Designing a minibinder against an actinomycete cysteine methyltransferase

This site on a cysteine methyltransferase from Actinomycetes mixes acidic side chains with exposed nonpolar ones, spread over helices and a neighbouring loop. A binder has to cover the nonpolar surface while leaving the carboxylates either water or a polar partner. None of these binders has been made or assayed, and structures and outcomes alike are computed.

Target sequence: MDEEYAEAVLDVVEHVPPGRATTYGTVAEVLRERLGRGGPRMVGQVMARSGGAVPWWRVVDASGRPPAAHRTRALALLRAEGCPLTSHDDDARVVLRRAIWWPDDDGPADVGPGVGAPGGDLSGAGAGGS

Starting minibinder, 63 residues: MKIPDEILYLALRYLFPEYKDYSDDELKEILSEMSPTQKRYLFASAYYGGDEGKKIFGKYLAA

This is the structural model for those sequences.
């Protein structure tokens, strides 16, 4: 196994926030940017072999489907985190429009997820509601 | 490497079924809020999304 590649894959996945998800294609593209090699199949192989210590259930395919080998467990973990799913049964998929997380290097923050503490004001309709 | 906006519209509709009925102008607004890096990740997610993704998006890369 390519140990450098595997460690980098796990590092990316480790940072996916609870209630969010990424795709094998996104992780693979990060690795191509950082290491110049690999693809989504290699990401999947790393996750199957070494993914047990990272939030592996937050990595889904382009249809939002969690890993087939551990589908029921993955869905339970995603539900416990409040990740939006299409249904409550075992055919559920992650609603990627609401849940997708982009590991953007110049993106919002690696100082911590902004999810738990939205500091900005979310002004509702009119201040004078009665 | 620059991905044409038309290809990104297809990727948005492919990855996010809720956008299937959106106009190109609506999708352009969504793309305007994405970084160049996020657009690459969007395309990668769609292109590697299986045999169908490669069929849909591969013909736009073969040129």

The binder's third helix lies against the target helix that carries Thr26, Glu29, Val30 and Glu33, and reaches the target loop around Trp102. Binder residues Leu15, Phe16, Glu18 and Tyr19 cover a second patch, around the target's Leu96 and Arg97. Each variant is built from and compared with the incumbent, the best design so far.

1. The first variant changes binder Leu15 to Ile and Leu61 to Lys. Leu15, in the first helix, rests against target Ala62 and Leu96, while loop residue Leu61 has no lasting contact. The variant ranks higher and becomes the incumbent. Ile15 keeps only Ala62, and Lys61 sits near another positive charge, target Arg32. These contacts do not explain the gain.

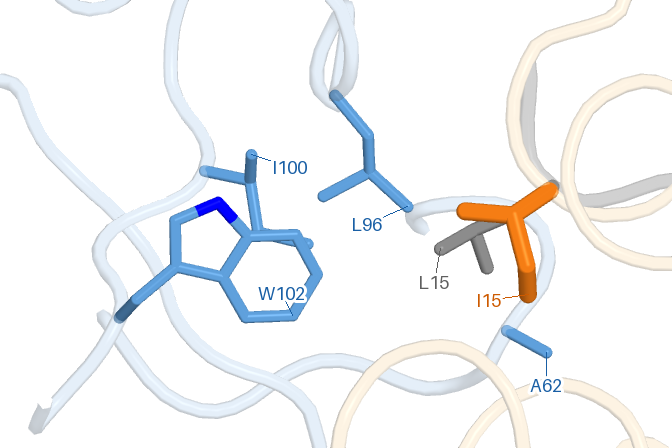
Binder Leu15 to Ile beside target Ala62, Leu96, Ile100 and Trp102, with the old side chain gray, the new one orange and target residues blue. Each close-up shows one of several predicted models, with close polar atoms joined by dashes; the text follows the consensus of the predictions, so the two can differ.

2. Three binder substitutions come together: Tyr19 to Gln, Ser45 to Tyr and Tyr48 to Val. Tyr19 lies against target Arg97. On the third helix, Ser45 hydrogen-bonds to target Thr23 and Thr26, and Tyr48 covers target Gly25 and Pro40. The set is predicted to impair binding severely. No reliable binding mode emerges, but plausibly tyrosine crowds the serine's space while valine falls short of the surface Tyr48 covered.

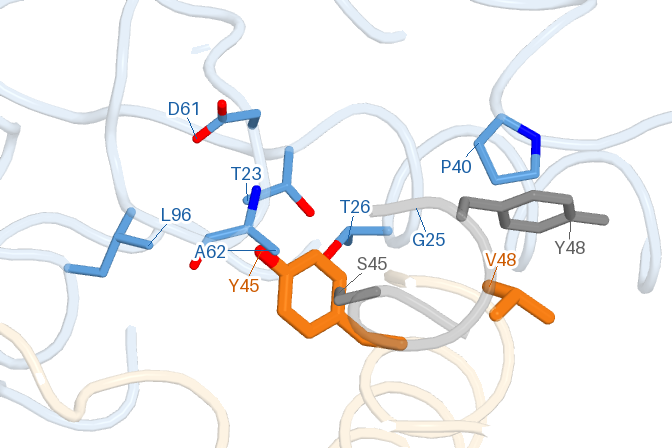
Binder Ser45 to Tyr and Tyr48 to Val, with target residues including Thr23, Gly25, Thr26 and Pro40.

3. Next are Phe16 to Ser and Met34 to His, both in binder loops. Phe16 nestles among target Leu96, Arg97 and Ile100, and Met34 leans on target Trp102. This variant ranks far lower and cannot be placed with confidence. Both substitutions make a nonpolar contact residue more polar, so lost hydrophobic burial is a likely cause, at either position or both.

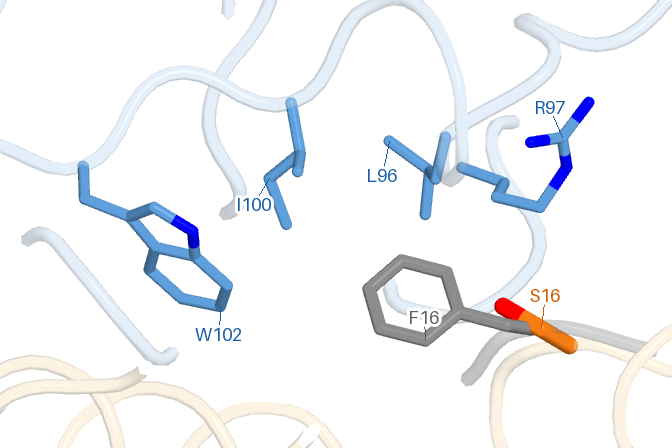
Binder Phe16 to Ser, overlaid on the incumbent's pose, with target Leu96, Arg97, Ile100 and Trp102.

4. At the end of the binder's third helix, the substitutions are Tyr48 to Ile and Gly49 to Tyr. Tyr48 covers target Gly25 and Pro40, whereas Gly49 only grazes target Ala62. The pair ranks lower. The binder moves, with Ile48 retaining just Pro40, Tyr49 meeting target Tyr24, Pro40 and Asp61, and binder Tyr14 settling on Ala62. The added contacts apparently do not repay the loss of the ring at 48 or the cost of accommodating one at 49.

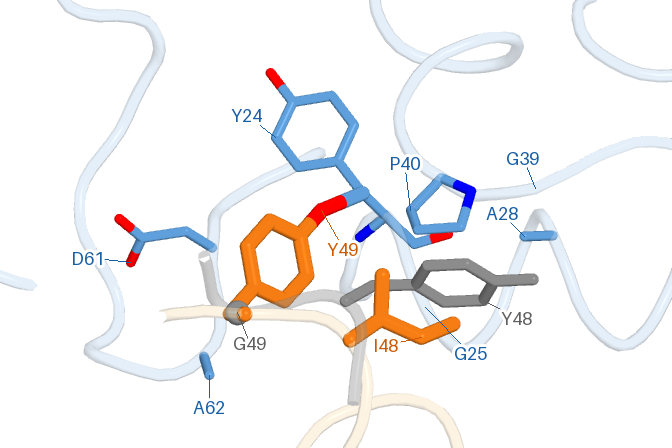
Binder Tyr48 to Ile and Gly49 to Tyr, near target Tyr24, Gly25, Pro40, Asp61 and Ala62.

5. Binder Tyr41 to Val is paired with Gly49 to Phe. Gly49 has only its glancing contact, but Tyr41, midway along the third helix, spans target Thr26, Glu29, Val30, Glu33, Trp102 and Pro103 and hydrogen-bonds to Glu33. The prediction is a large impairment of binding, with no dependable pose. Short, β-branched valine may fill this space poorly and weaken the helix, and a ring at 49 may again be hard to fit.

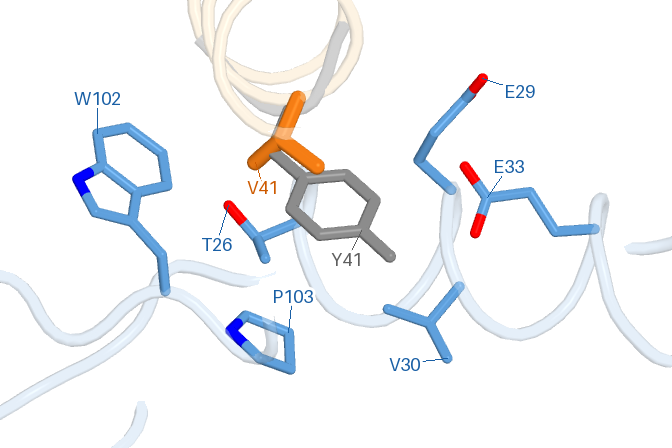
Binder Tyr41 to Val, overlaid on the incumbent's pose, among target Thr26, Glu29, Val30, Glu33, Trp102 and Pro103.

6. This variant changes binder Thr37 to Trp and Tyr41 to Leu, a helical turn apart. Thr37 has no persistent contact in the incumbent, while Tyr41 has the broad footprint just described. The pair is predicted to improve binding, and both are carried forward. Trp37 lies against target Val30, Glu33 and Asp105 and hydrogen-bonds to the backbone of target Pro103, while Leu41 keeps target Thr26, Glu29 and Trp102. Binder Arg40 gains a salt bridge to Glu29, and binder Ser35 a hydrogen bond to Asp105. The indole seems to take over part of the tyrosine's territory while tying the helix to the target loop.

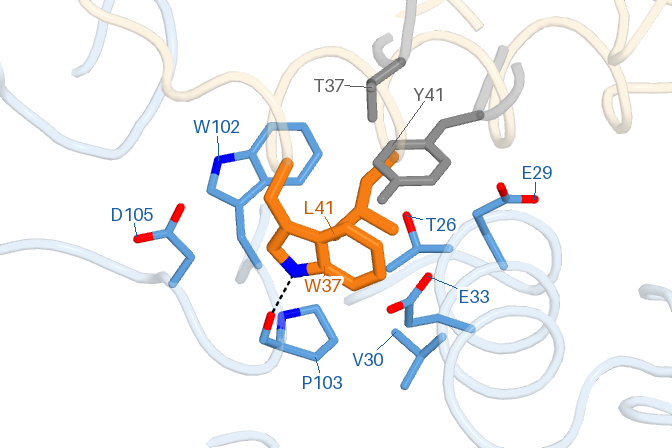
Binder Thr37 to Trp and Tyr41 to Leu, with target Thr26, Glu29, Val30, Glu33, Trp102, Pro103 and Asp105.

7. Two binder positions revert, Trp37 to Thr and Lys61 to Leu. Trp37 bridges the target's helix and loop, and Lys61 lies near target Arg32. The result ranks lower. In a shifted pose, Thr37 touches only target Asp104 and Leu61 has no regular partner, while binder Met34, Ser35 and Arg40 all give up contacts. Removing a like-charge pairing should do little harm, so the missing indole is the likelier cause.

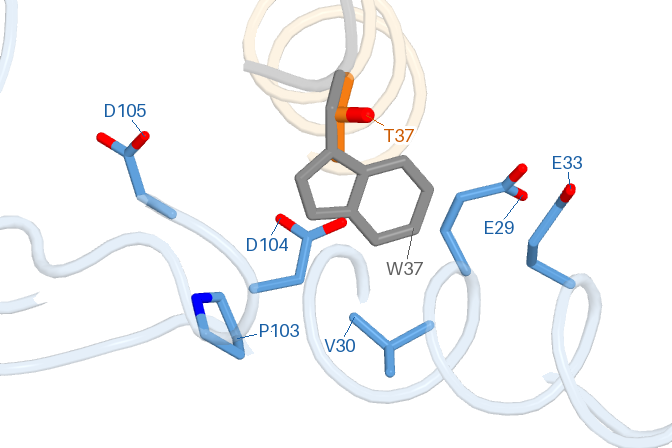
Binder Trp37 to Thr, facing target Glu29, Val30, Glu33, Pro103, Asp104 and Asp105.

8. In the binder's loops, Tyr19 to Phe alters the ring beside target Arg97, and Ser35 to Lys replaces the hydrogen-bond partner of target Asp105. The variant ranks far lower, and its position on the target is unresolved. Lysine might have seemed suited to an acidic loop, and without a pose its effect cannot be separated from that of the lost tyrosine hydroxyl.

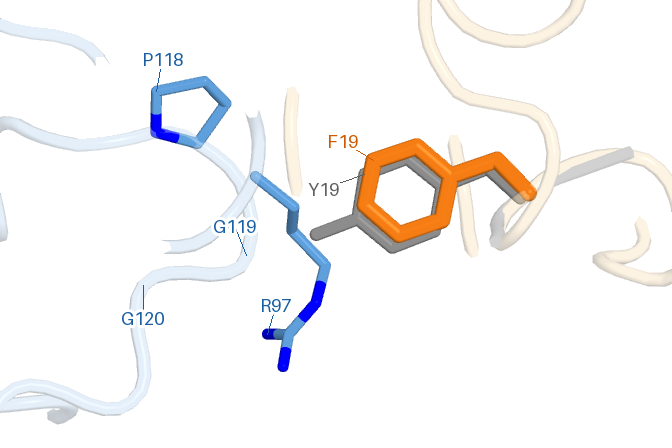
Binder Tyr19 to Phe, overlaid on the incumbent's pose, with target Arg97, Pro118, Gly119 and Gly120.

9. Here the binder's own Glu33 changes to Pro, and Tyr48 to Phe. The glutamate, in the second helix, has no stable target contact, while the tyrosine covers target Gly25 and Pro40. Together they are predicted to impair binding. Phe48 keeps the same partners and Pro33 gains none, but binder Arg40 no longer packs against target Glu33. Proline may disturb the second helix, although a role for the tyrosine hydroxyl cannot be excluded.

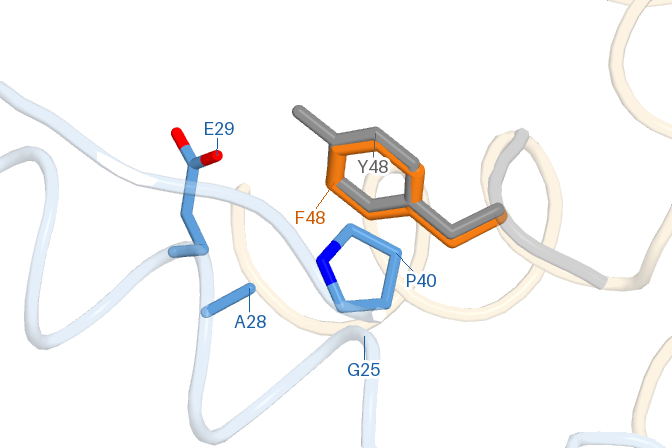
Binder Tyr48 to Phe, with target Gly25, Ala28, Glu29 and Pro40.

10. The binder takes Met1 to Gln, Tyr14 to Phe and Ser45 to Ala. Met1 has no consistent partner, Tyr14 brushes target Ala62, and Ser45 hydrogen-bonds to target Thr23 and Thr26. This combination ranks higher and is the new incumbent. Gln1 and Phe14 make no lasting contact, and Ala45 only skims Thr23, Thr26 and Ala62. As the pose adjusts, binder Trp37 adds target Asp104 and binder Ser35 loses its hydrogen bond. Alanine favors helices, and the bonds from Ser45 may scarcely have repaid its desolvation, but no substitution can be credited alone.

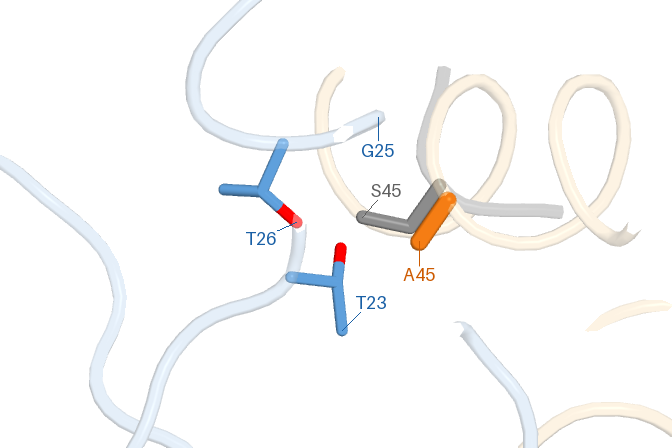
Binder Ser45 to Ala, opposite target Thr23, Gly25 and Thr26.

11. Binder Glu29 to Lys accompanies Trp37 to Thr and Leu41 to Tyr. The glutamate, on the second helix, has no regular target partner. Trp37 stretches from target Val30 to Asp105, and Leu41 touches target Thr26, Glu29 and Trp102. The variant ranks lower. Tyr41 recovers its broad footprint and hydrogen-bonds to target Glu33, with a backbone hydrogen bond to Thr26 as well. However, Thr37 reaches only target Asp104, and binder Arg40 loses its salt bridge to target Glu29, losses that may outweigh what tyrosine adds.

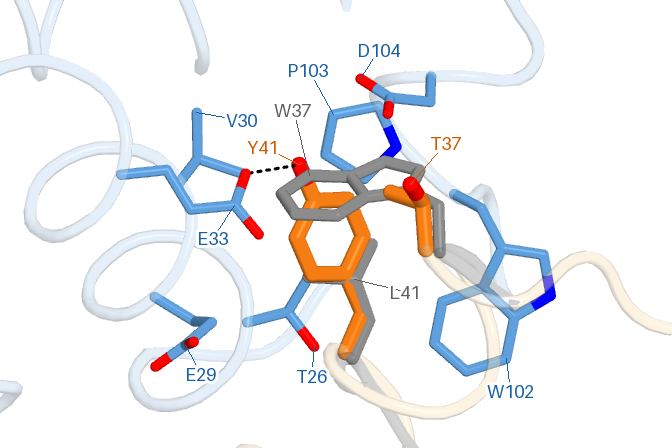
Binder Leu41 to Tyr and Trp37 to Thr, with target residues including Thr26, Glu29, Glu33, Trp102 and Asp104.

12. Binder Tyr19 to Gln and Met34 to Trp replace the loop residues that rest on target Arg97 and Trp102, respectively. Binding is predicted to be impaired. Each new side chain keeps its predecessor's partner, so the contacts offer no clear explanation.

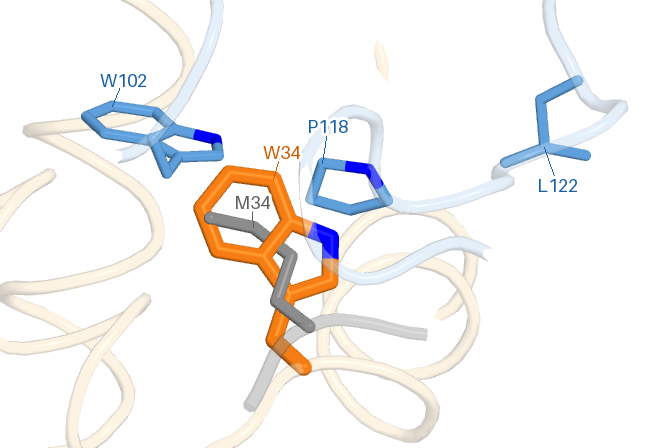
Binder Met34 to Trp, with target Trp102, Pro118 and Leu122.

13. Binder Asp25 to Ala, at a second-helix position without sustained contact, is combined with Trp37 to Thr, which replaces the indole bonded to target Pro103. The design ranks lower than the incumbent. The binder shifts, Ala25 stays uninvolved and Thr37 meets only target Asp104. Binder Leu41 spreads onto target Val30 and Pro103, but apparently cannot stand in for the tryptophan.

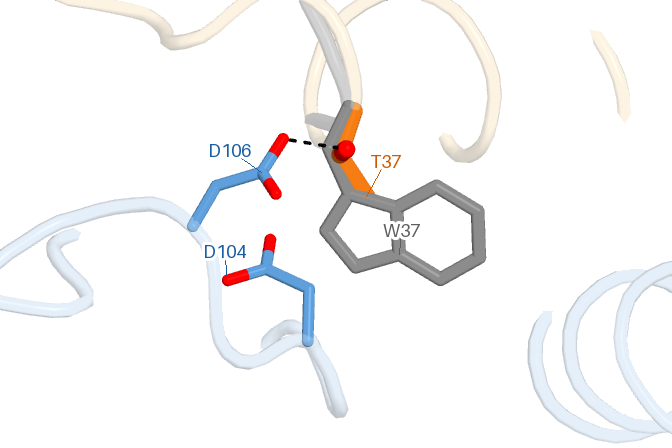
Binder Trp37 to Thr, with the incumbent overlaid on the variant's pose, near target Asp104 and Asp106.

14. The binder substitutions are Ser35 to Gln, Arg40 to Lys and Tyr48 to Phe. Ser35 now lacks a steady partner, Arg40 forms salt bridges with target Glu29 and Glu33, and Tyr48 covers target Gly25 and Pro40. The variant ranks far lower, yielding no trustworthy complex. Lysine may be unable to span both carboxylates as a guanidinium group does, though the other substitutions could share the cost.

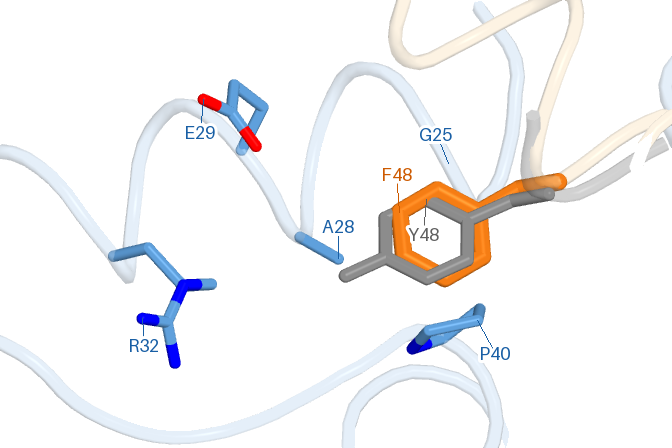
Binder Tyr48 to Phe, overlaid on the incumbent's pose, with target Gly25, Ala28, Glu29, Arg32 and Pro40.

15. Binder Trp37 to Thr and Leu41 to Tyr now appear by themselves, replacing the pair that covers the target helix and the loop from Trp102 to Asp105. The double reversion is predicted to impair binding. In an altered pose, Tyr41 regains its wide contacts and its hydrogen bond to target Glu33, Thr37 touches target Asp104, and binder Arg40 loses its bridge to target Glu29. This isolates the advantage of Trp37 with Leu41, which may come partly from letting the arginine reach both glutamates.

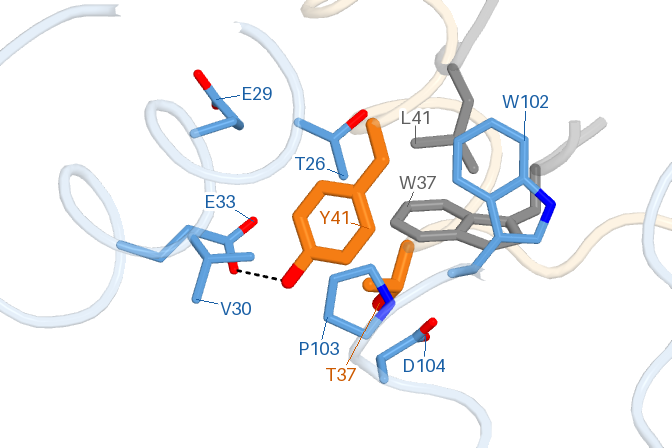
Binder Leu41 to Tyr and Trp37 to Thr, beside target Thr26, Glu29, Val30, Glu33, Trp102, Pro103 and Asp104.

16. Binder Ile30 to Leu joins Trp37 to Phe. Ile30, in the second helix, has no regular target contact, while Trp37 touches target Val30, Glu33, Asp104 and Asp105 and bonds to the Pro103 backbone. This variant ranks far lower. The pose moves, Leu30 grazes target Gly119, and Phe37 keeps the acidic neighbours but cedes Val30 to binder Leu41. Phenylalanine is smaller and has no ring NH to donate, which suggests that aromatic character alone is insufficient here.

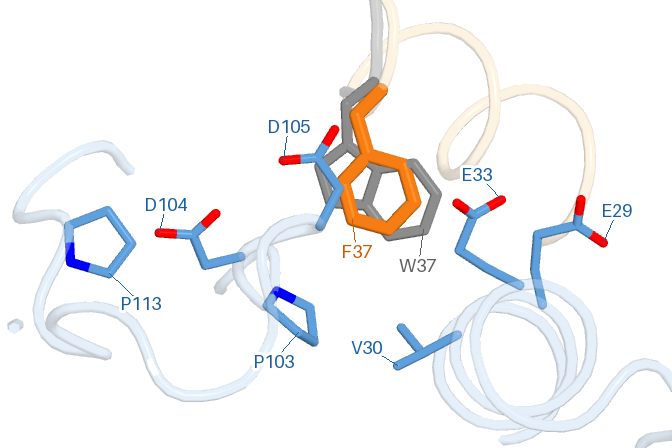
Binder Trp37 to Phe, with target residues including Val30, Glu33, Pro103, Asp104 and Asp105.

The best design is variant 10, which ranks far higher than the start and has a confidently predicted interface. It carries Met1 to Gln, Tyr14 to Phe, Leu15 to Ile, Thr37 to Trp, Tyr41 to Leu, Ser45 to Ala and Leu61 to Lys.

Final sequence: QKIPDEILYLALRFIFPEYKDYSDDELKEILSEMSPWQKRLLFAAAYYGGDEGKKIFGKYKAA

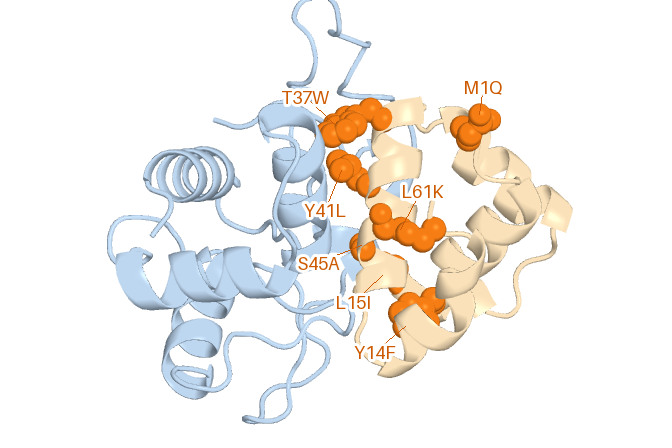
The whole final complex, with the target pale blue, the binder pale orange and side chains that differ from the start as orange spheres.

The predictions favor an interface carried by the binder's third helix. The best-supported feature is tryptophan at 37, covering target Val30 and Glu33 and bonding to the backbone of target Pro103, paired with leucine at 41 against target Thr26 and Trp102. Less certainly, since substitutions always come in groups, they favor arginine at 40 between target Glu29 and Glu33, a small residue at 45, and tyrosine at 48 over target Gly25 and Pro40. In the binder's loops, they favor keeping Phe16 and Tyr19 around target Arg97, and Met34 on target Trp102.

The binder changes to avoid, on the same grouped evidence, are threonine or phenylalanine at 37, β-branched residues at 41 or 48, large rings at 45 or 49, polar replacements for the nonpolar loop contacts, and proline in the second helix. The modelled site appears to prefer well-fitted nonpolar side chains with a few well-placed polar groups, and added contacts alone do not make a design rank higher.